Engineer: The target is an anti-sigma factor antagonist from Bacillota: MGKMEETGIFEIREDCLLVHMPEEVDHHTTKSIRRLADHYLLDNRVQQIVFDFADTMFMDSSGIGLLSGRNARIACFGGRTIVINANPRIRKLLQIAGLQDQVCIMDEI

The starting binder is a nanobody, numbered sequentially along its chain: QVQLQESGGGLVQPGGSLRLSCAASGSISSEALLGWYRQPPGKQREWVATIDSKGKTNYADSVKGRFAISRDNAKNTVYLQMNDLKPEDTAVYYCNAFYNYEQSWGQGTQVTVSS

How does it sit?

Analyst: It lies across the target's strands and adjoining loops. Leu33 in CDR1 rests on target Ile82, Cys104 and Met106. In CDR3, Phe98 covers target Val50 and Ile82, while Tyr101 lies against Arg13, Leu18 and Ile84. CDR2 reaches target Gln100, Cys104 and Asp107, and framework residues Tyr37, Arg45 and Trp47 meet target Gln47, Gln48, Gly78 and Arg80. All structures and binding outcomes here are computational estimates, and none has been measured.

Engineer: Taking this as the template, I'm deciding whether to order p.Asn96Lys + p.Phe98Trp. Is it predicted to bind better or worse?

Analyst: Far worse, in the prediction. In CDR3, Asn96 has no lasting contact, while Phe98 covers target Val50 and Ile82. The candidate cannot be placed reliably, and the added charge and larger ring cannot be judged separately.

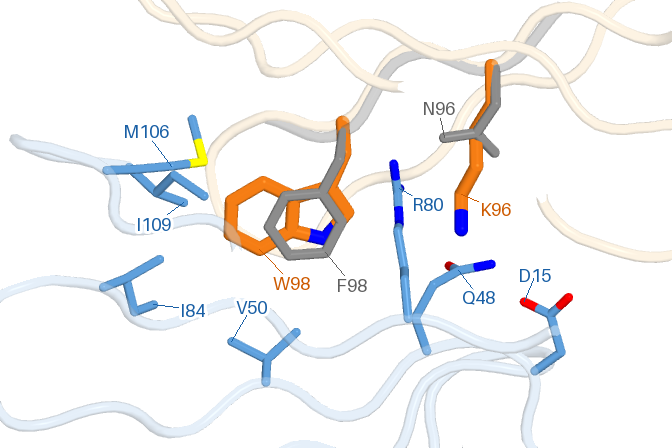
p.Asn96Lys + p.Phe98Trp on the template's pose near target Gln48, Val50 and Arg80, with old side chains gray, new ones orange and target residues blue. In every panel, a dashed line is a polar contact in that particular model; the description keeps to bonds found in a majority of the models.

Engineer: Were the binder to carry p.Thr50Met + p.Tyr101Gln, how would it fare?

Analyst: Likely much worse, with no dependable binding mode. Thr50 in CDR2 touches target Cys104. Tyr101, besides its packing, hydrogen-bonds to target Arg13, Asp52 and Asn85. Glutamine lacks that broad ring and methionine needs more room than threonine, so either could be responsible.

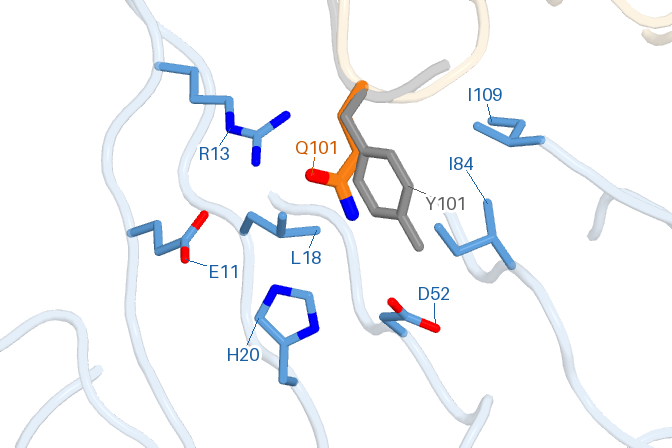
p.Tyr101Gln on the template's pose, with target Arg13, Leu18, Asp52 and Ile84.

Engineer: Verdict on p.Phe98Leu?

Analyst: Predicted to be severely detrimental. Leucine is still hydrophobic, yet the model finds no convincing complex. Target Val50 and Ile82 may need the size and flat face of the binder's phenylalanine.

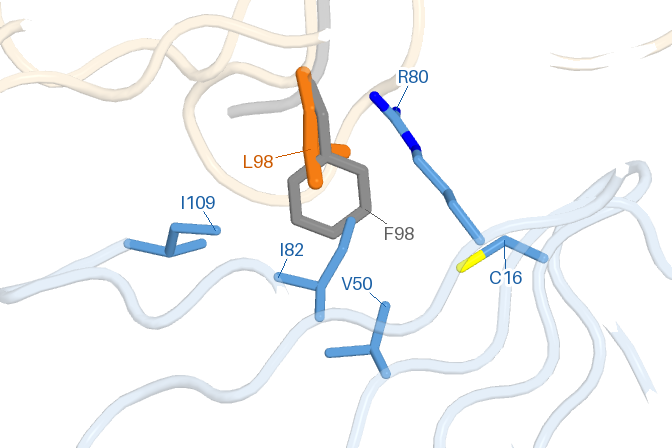
p.Phe98Leu on the template's pose, with target Val50 and Ile82.

Engineer: Is p.Ala32Pro predicted to bind less well than the template?

Analyst: No; better binding is predicted, and it becomes the template. This CDR1 residue only grazes target Met106, before and after, so contacts don't explain the gain. Proline restricts the backbone and might steady the loop carrying Leu33.

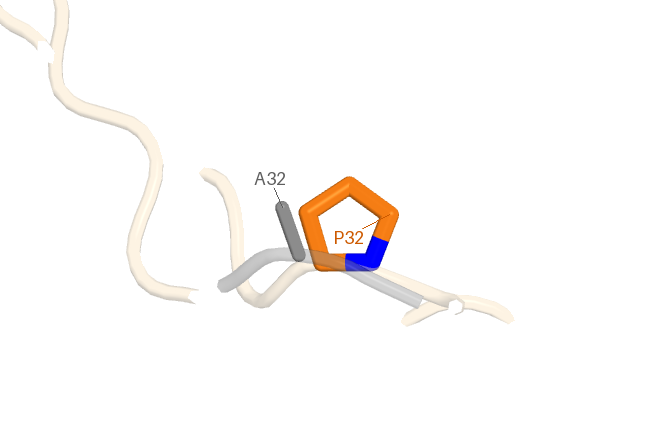
p.Ala32Pro, with no target residue close enough to be drawn.

Engineer: What consequence does p.Phe98Lys + p.Tyr101Gln have for binding?

Analyst: Predicted binding becomes much weaker, with no credible placement. In the template, Phe98 covers target Val50, Ile82 and Met106, and Tyr101 covers Leu18 and Ile84. Replacing both rings with flexible polar chains probably suits this greasy surface poorly, though each edit's share is unknown.

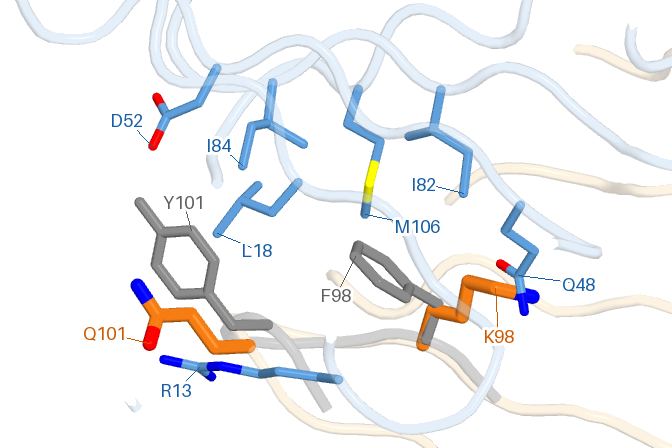
p.Phe98Lys + p.Tyr101Gln on the template's pose, with target Leu18, Ile82, Ile84 and Met106.

Engineer: If I order p.Leu33Phe, should I expect better or worse binding?

Analyst: Worse; computed binding drops sharply. Leu33 nestles against target Ile82, Cys104 and Met106, whereas the phenylalanine candidate has no trustworthy pose. A rigid, larger ring may not fit that space.

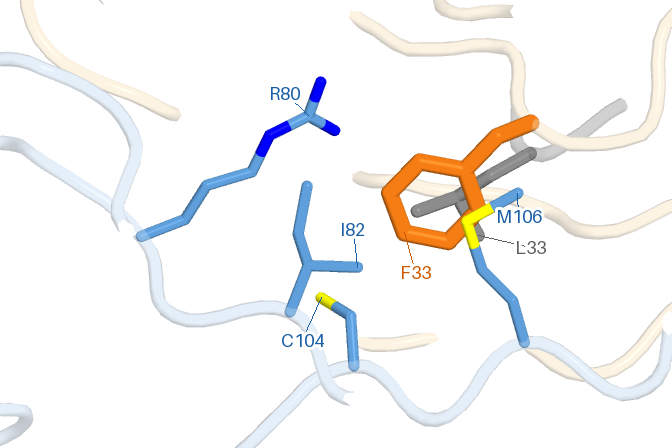
p.Leu33Phe, with target Ile82, Cys104 and Met106.

Engineer: How would a binder carrying p.Asp52Phe + p.Phe98Trp fare?

Analyst: Likely far worse than the template. The binder's Asp52, in CDR2, sits near the like charge of target Asp107, so removing it might seem helpful. But the pair also enlarges the ring over target Val50, Ile82 and Met106, and no reliable complex emerges. Neither edit is isolated.

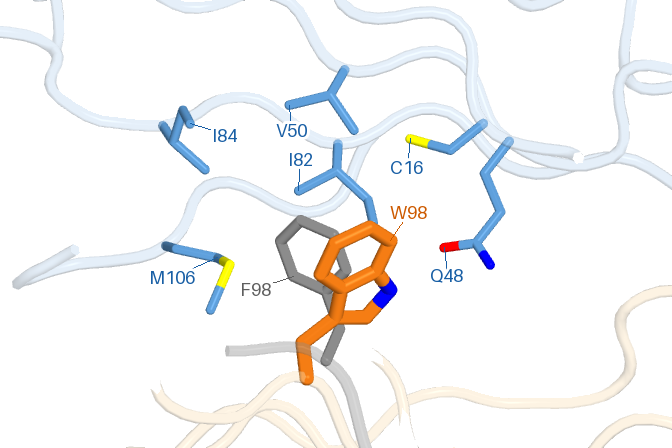
p.Phe98Trp on the template's pose, with target Val50, Ile82 and Met106.

Engineer: And the verdict on p.Asn96Arg?

Analyst: Strongly detrimental, as modelled. Asn96 has no persistent target contact to lose, so the old contacts don't explain why the pose becomes uncertain. Arginine's bulk or positive charge may be unwelcome here.

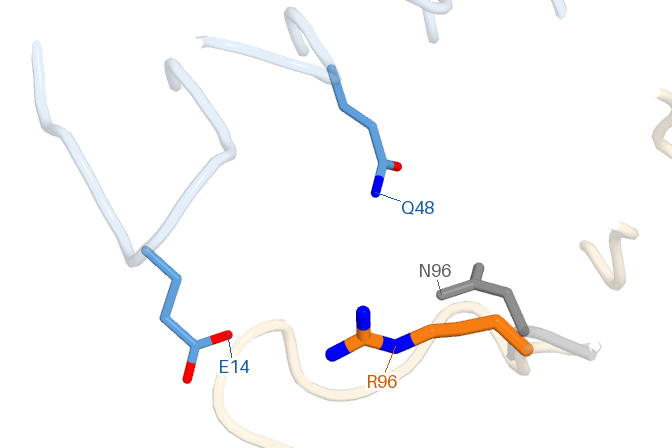
p.Asn96Arg on the template's pose, with target Glu14 and Gln48.

Engineer: Is weaker binding expected from p.Phe98Ile?

Analyst: Yes, much weaker binding is predicted, without a convincing pose. Like leucine, isoleucine keeps the hydrophobicity but gives up the ring that spans target Val50, Ile82 and Met106. Together, the two single edits suggest that shape matters at this position.

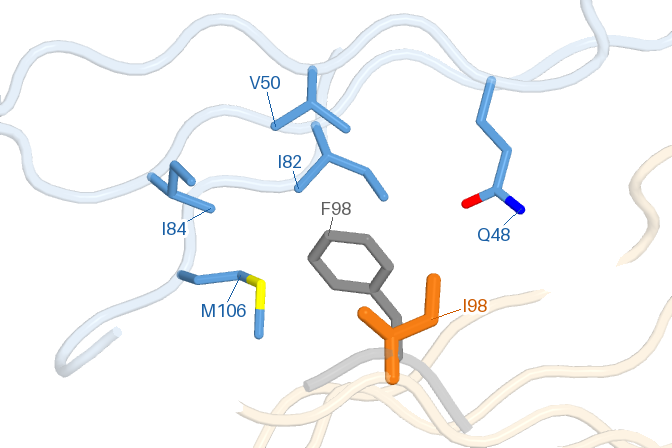
p.Phe98Ile on the template's pose, with target Val50, Ile82 and Met106.

Engineer: What does p.Lys56Tyr + p.Asn58Tyr do to binding?

Analyst: It weakens greatly in the prediction. Both residues are in CDR2, where Lys56 leans on target Gln100 and Asn58 hydrogen-bonds to its backbone. With tyrosines, the binder has no dependable placement. Either ring might crowd this polar edge.

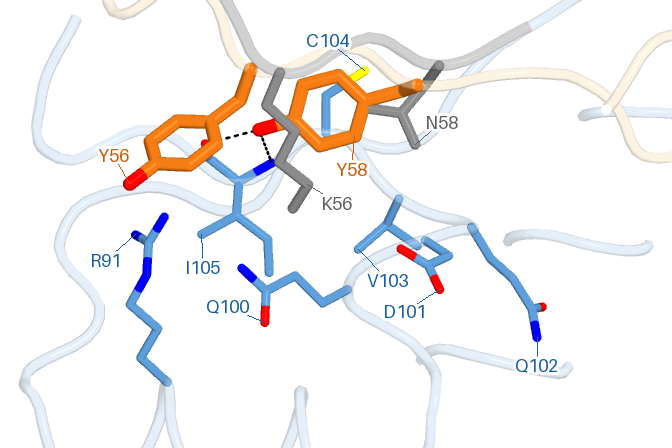
p.Lys56Tyr + p.Asn58Tyr, with target Gln100, Asp101, Val103 and Cys104.

Engineer: Suppose I order p.Leu33Ile. Better or worse than the template?

Analyst: Predicted to be far worse, with the pose left uncertain. Isoleucine matches leucine in size but branches closer to the backbone, which may spoil the fit against target Ile82, Cys104 and Met106.

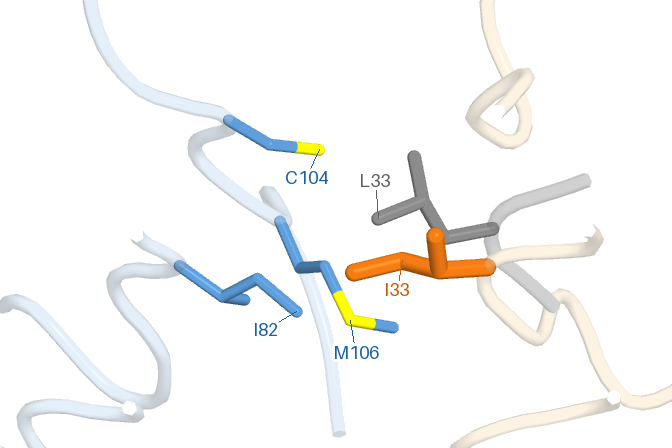
p.Leu33Ile, with target Ile82, Cys104 and Met106.

Engineer: Were it to carry p.Leu33Met + p.Phe98Trp, how would it compare?

Analyst: Likely much worse. Leu33 and Phe98 share target Ile82 and Met106, so both edits reshape the same hydrophobic cluster, and the model settles on no reliable arrangement. Tryptophan has appeared only in pairs, so its own effect remains unproven.

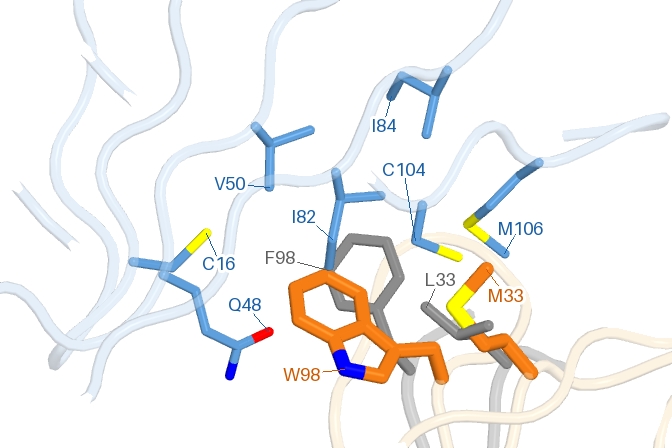
p.Leu33Met + p.Phe98Trp on the template's pose, with target Val50, Ile82, Cys104 and Met106.

Engineer: Your verdict on p.Gln103Asn?

Analyst: Predicted to be highly beneficial, and it joins Pro32 in the template. This CDR3 residue hydrogen-bonds to target Asp15 and Gln48 both before and after. Elsewhere, Phe98 gains packing on target Cys16 and Gln48, and Tyr101 on Ile109. Tyr101 loses its hydrogen bond to target Asp52, and framework Glu46 leaves target Gly78. The shorter amide may let CDR3 settle more snugly while keeping the same partners.

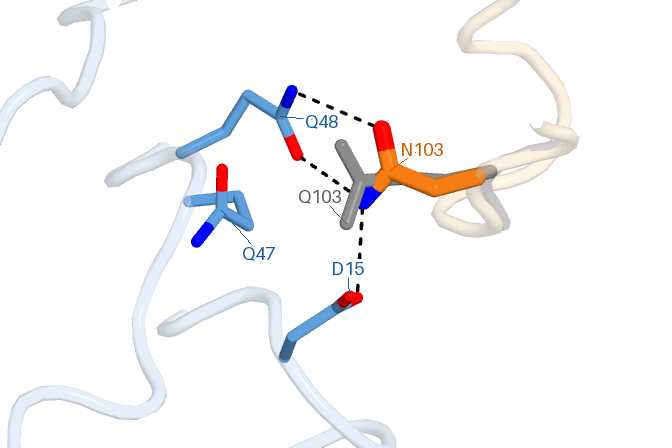
p.Gln103Asn, with the old binder laid onto the new pose, beside target Asp15, Gln47 and Gln48.

Engineer: Would p.Leu33Asp be expected to bind less well?

Analyst: Yes, far weaker binding is predicted, and no credible complex appears. Leu33 now rests on target Ile82 and Cys104. Aspartate would put a charge against these nonpolar side chains, probably giving up water without finding a partner.

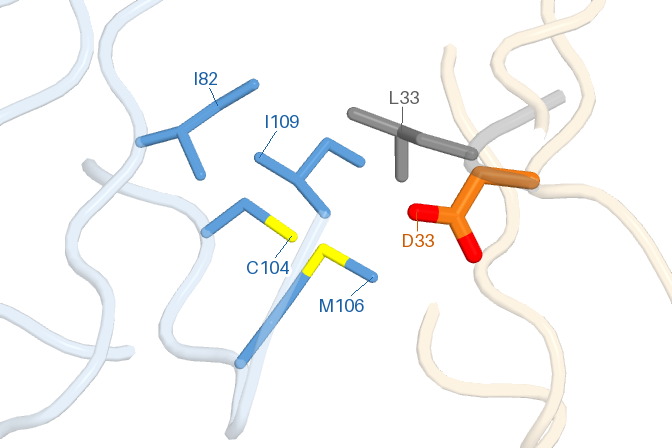
p.Leu33Asp on the template's pose, with target Ile82, Cys104 and Met106.

Engineer: What consequence does p.Leu33Ile have on this template?

Analyst: Modelled binding becomes weaker, though less drastically than before, and this time there is a pose to read. Ile33 keeps target Cys104 but trades Ile82 for Met106. Binder Tyr37 gains a hydrogen bond to the backbone of target Gln47, and Glu46 returns to target Gly78, yet the candidate still falls short. That suggests leucine's reach to Ile82 matters.

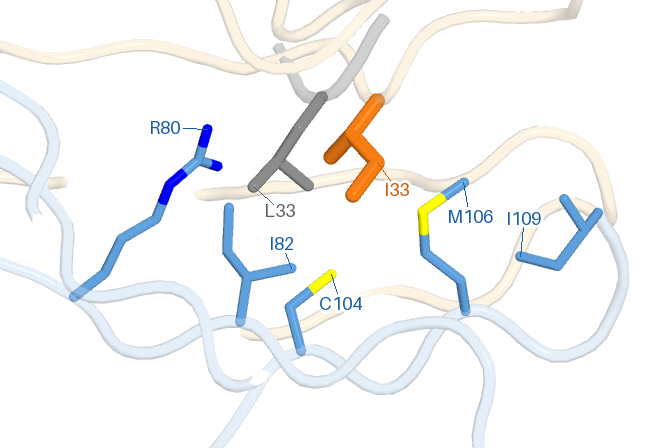
p.Leu33Ile, with target Arg80, Ile82, Cys104 and Met106.

Engineer: I'm considering ordering p.Asp52Asn + p.Asn96Asp. Better or worse?

Analyst: Better; predicted binding improves, and both edits enter the template. The binder's Asp52 has no stable contact in the outgoing template, whereas Asn52 hydrogen-bonds to the backbone of target Ile105. Asn96 merely brushes target Gln48, whereas Asp96 forms a salt bridge with Arg80. That nearby positive charge could also explain the poor showing of the candidates with arginine or lysine at 96.

Around the edits, binder Tyr37 switches from target Gln48 to Arg80, and Arg45 gains a backbone hydrogen bond to target Gln47. Leu33 loses target Cys104, and Lys56 loses its hydrogen bond to target Gln100. Both edits make new contacts, so neither can take sole credit.

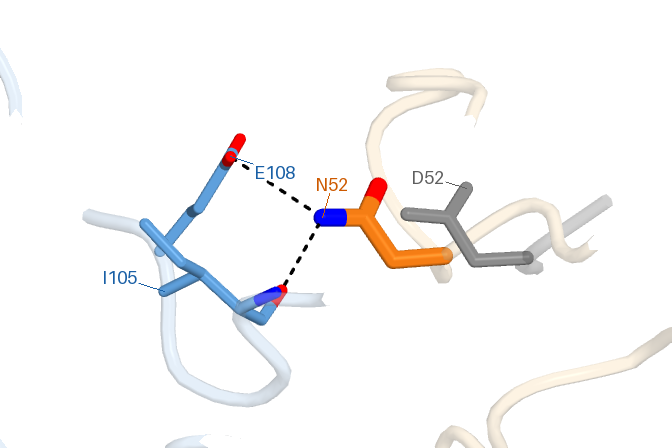
p.Asp52Asn, with target Ile105 and Glu108.

Engineer: How would the binder fare with p.Leu33Asp + p.Thr50Ser?

Analyst: Likely far worse, with no trustworthy placement. Leu33 lies on target Ile82 and Met106, while Thr50 hydrogen-bonds to target Arg80 and touches Cys104. Serine keeps the hydroxyl but drops a methyl. Aspartate alone fares badly on the previous template, so it may account for the loss, leaving serine's effect unknown.

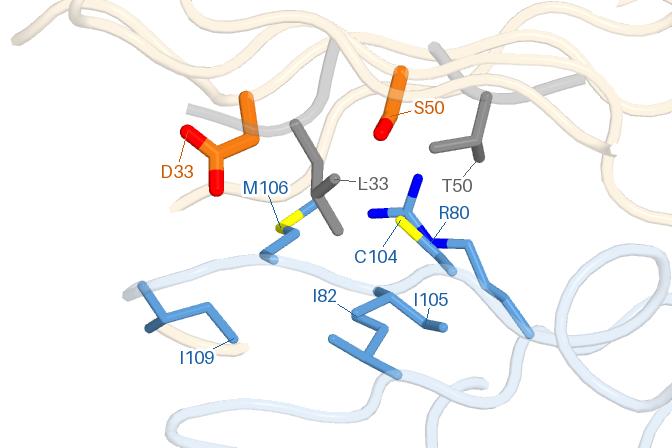
p.Leu33Asp + p.Thr50Ser, with target Arg80, Ile82, Cys104 and Met106.

Engineer: Verdict on p.Leu33Phe with this template?

Analyst: Heavily detrimental in the prediction, as before. Leucine's packing on target Ile82 and Met106 gives way to an uncertain pose. The intervening edits apparently do not help the site accommodate a ring.

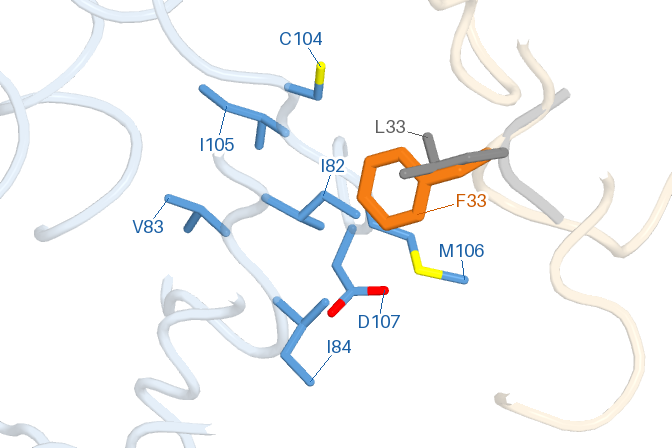
p.Leu33Phe on the template's pose, with target Ile82, Cys104 and Met106.

Engineer: Which design comes out best overall?

Analyst: The one carrying p.Ala32Pro + p.Asp52Asn + p.Asn96Asp + p.Gln103Asn. Its interface is modelled with confidence, and it is predicted to bind far better than the start. Its sequence is: QVQLQESGGGLVQPGGSLRLSCAASGSISSEPLLGWYRQPPGKQREWVATINSKGKTNYADSVKGRFAISRDNAKNTVYLQMNDLKPEDTAVYYCDAFYNYENSWGQGTQVTVSS

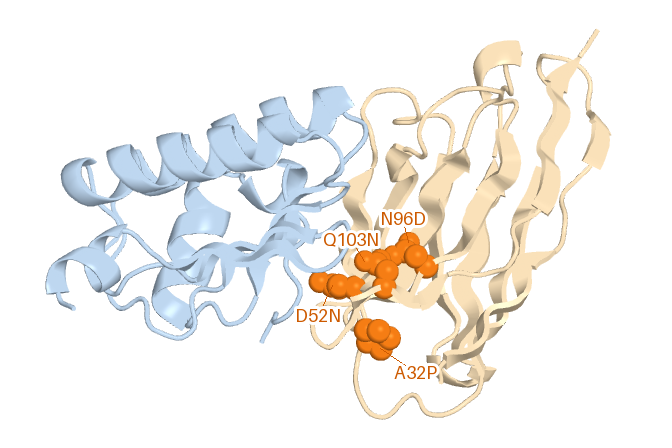
The whole final complex, with the target pale blue, the binder pale orange and side chains that differ from the start as orange spheres.

Engineer: So what does this target want from a binder?

Analyst: The predictions favor a closely fitted hydrophobic centre, with binder Leu33 on target Ile82 and Met106, and Phe98 across Cys16, Val50, Ile82 and Met106. Beside them, Tyr101 covers target Arg13, Leu18 and Ile84 and again hydrogen-bonds to target Asp52. It seems worth keeping, though it is only replaced in paired edits.

Around that centre, they favor short polar side chains on the binder: Asn103 toward target Gln48 and, as a pair, Asn52 toward the Ile105 backbone and Asp96 toward Arg80. Proline is favored at 32, perhaps for rigidity. Binder Tyr37, Trp47 and Thr50 also gather around target Arg80, while Lys56 and Asn58 hold the edge near target Gln100.

They disfavor a ring, a negative charge or isoleucine's early branch at binder position 33, smaller aliphatic chains at 98, arginine at 96, and tyrosines together at 56 and 58. For this pose, the computed preference is to preserve the central shapes and refine the residues around them.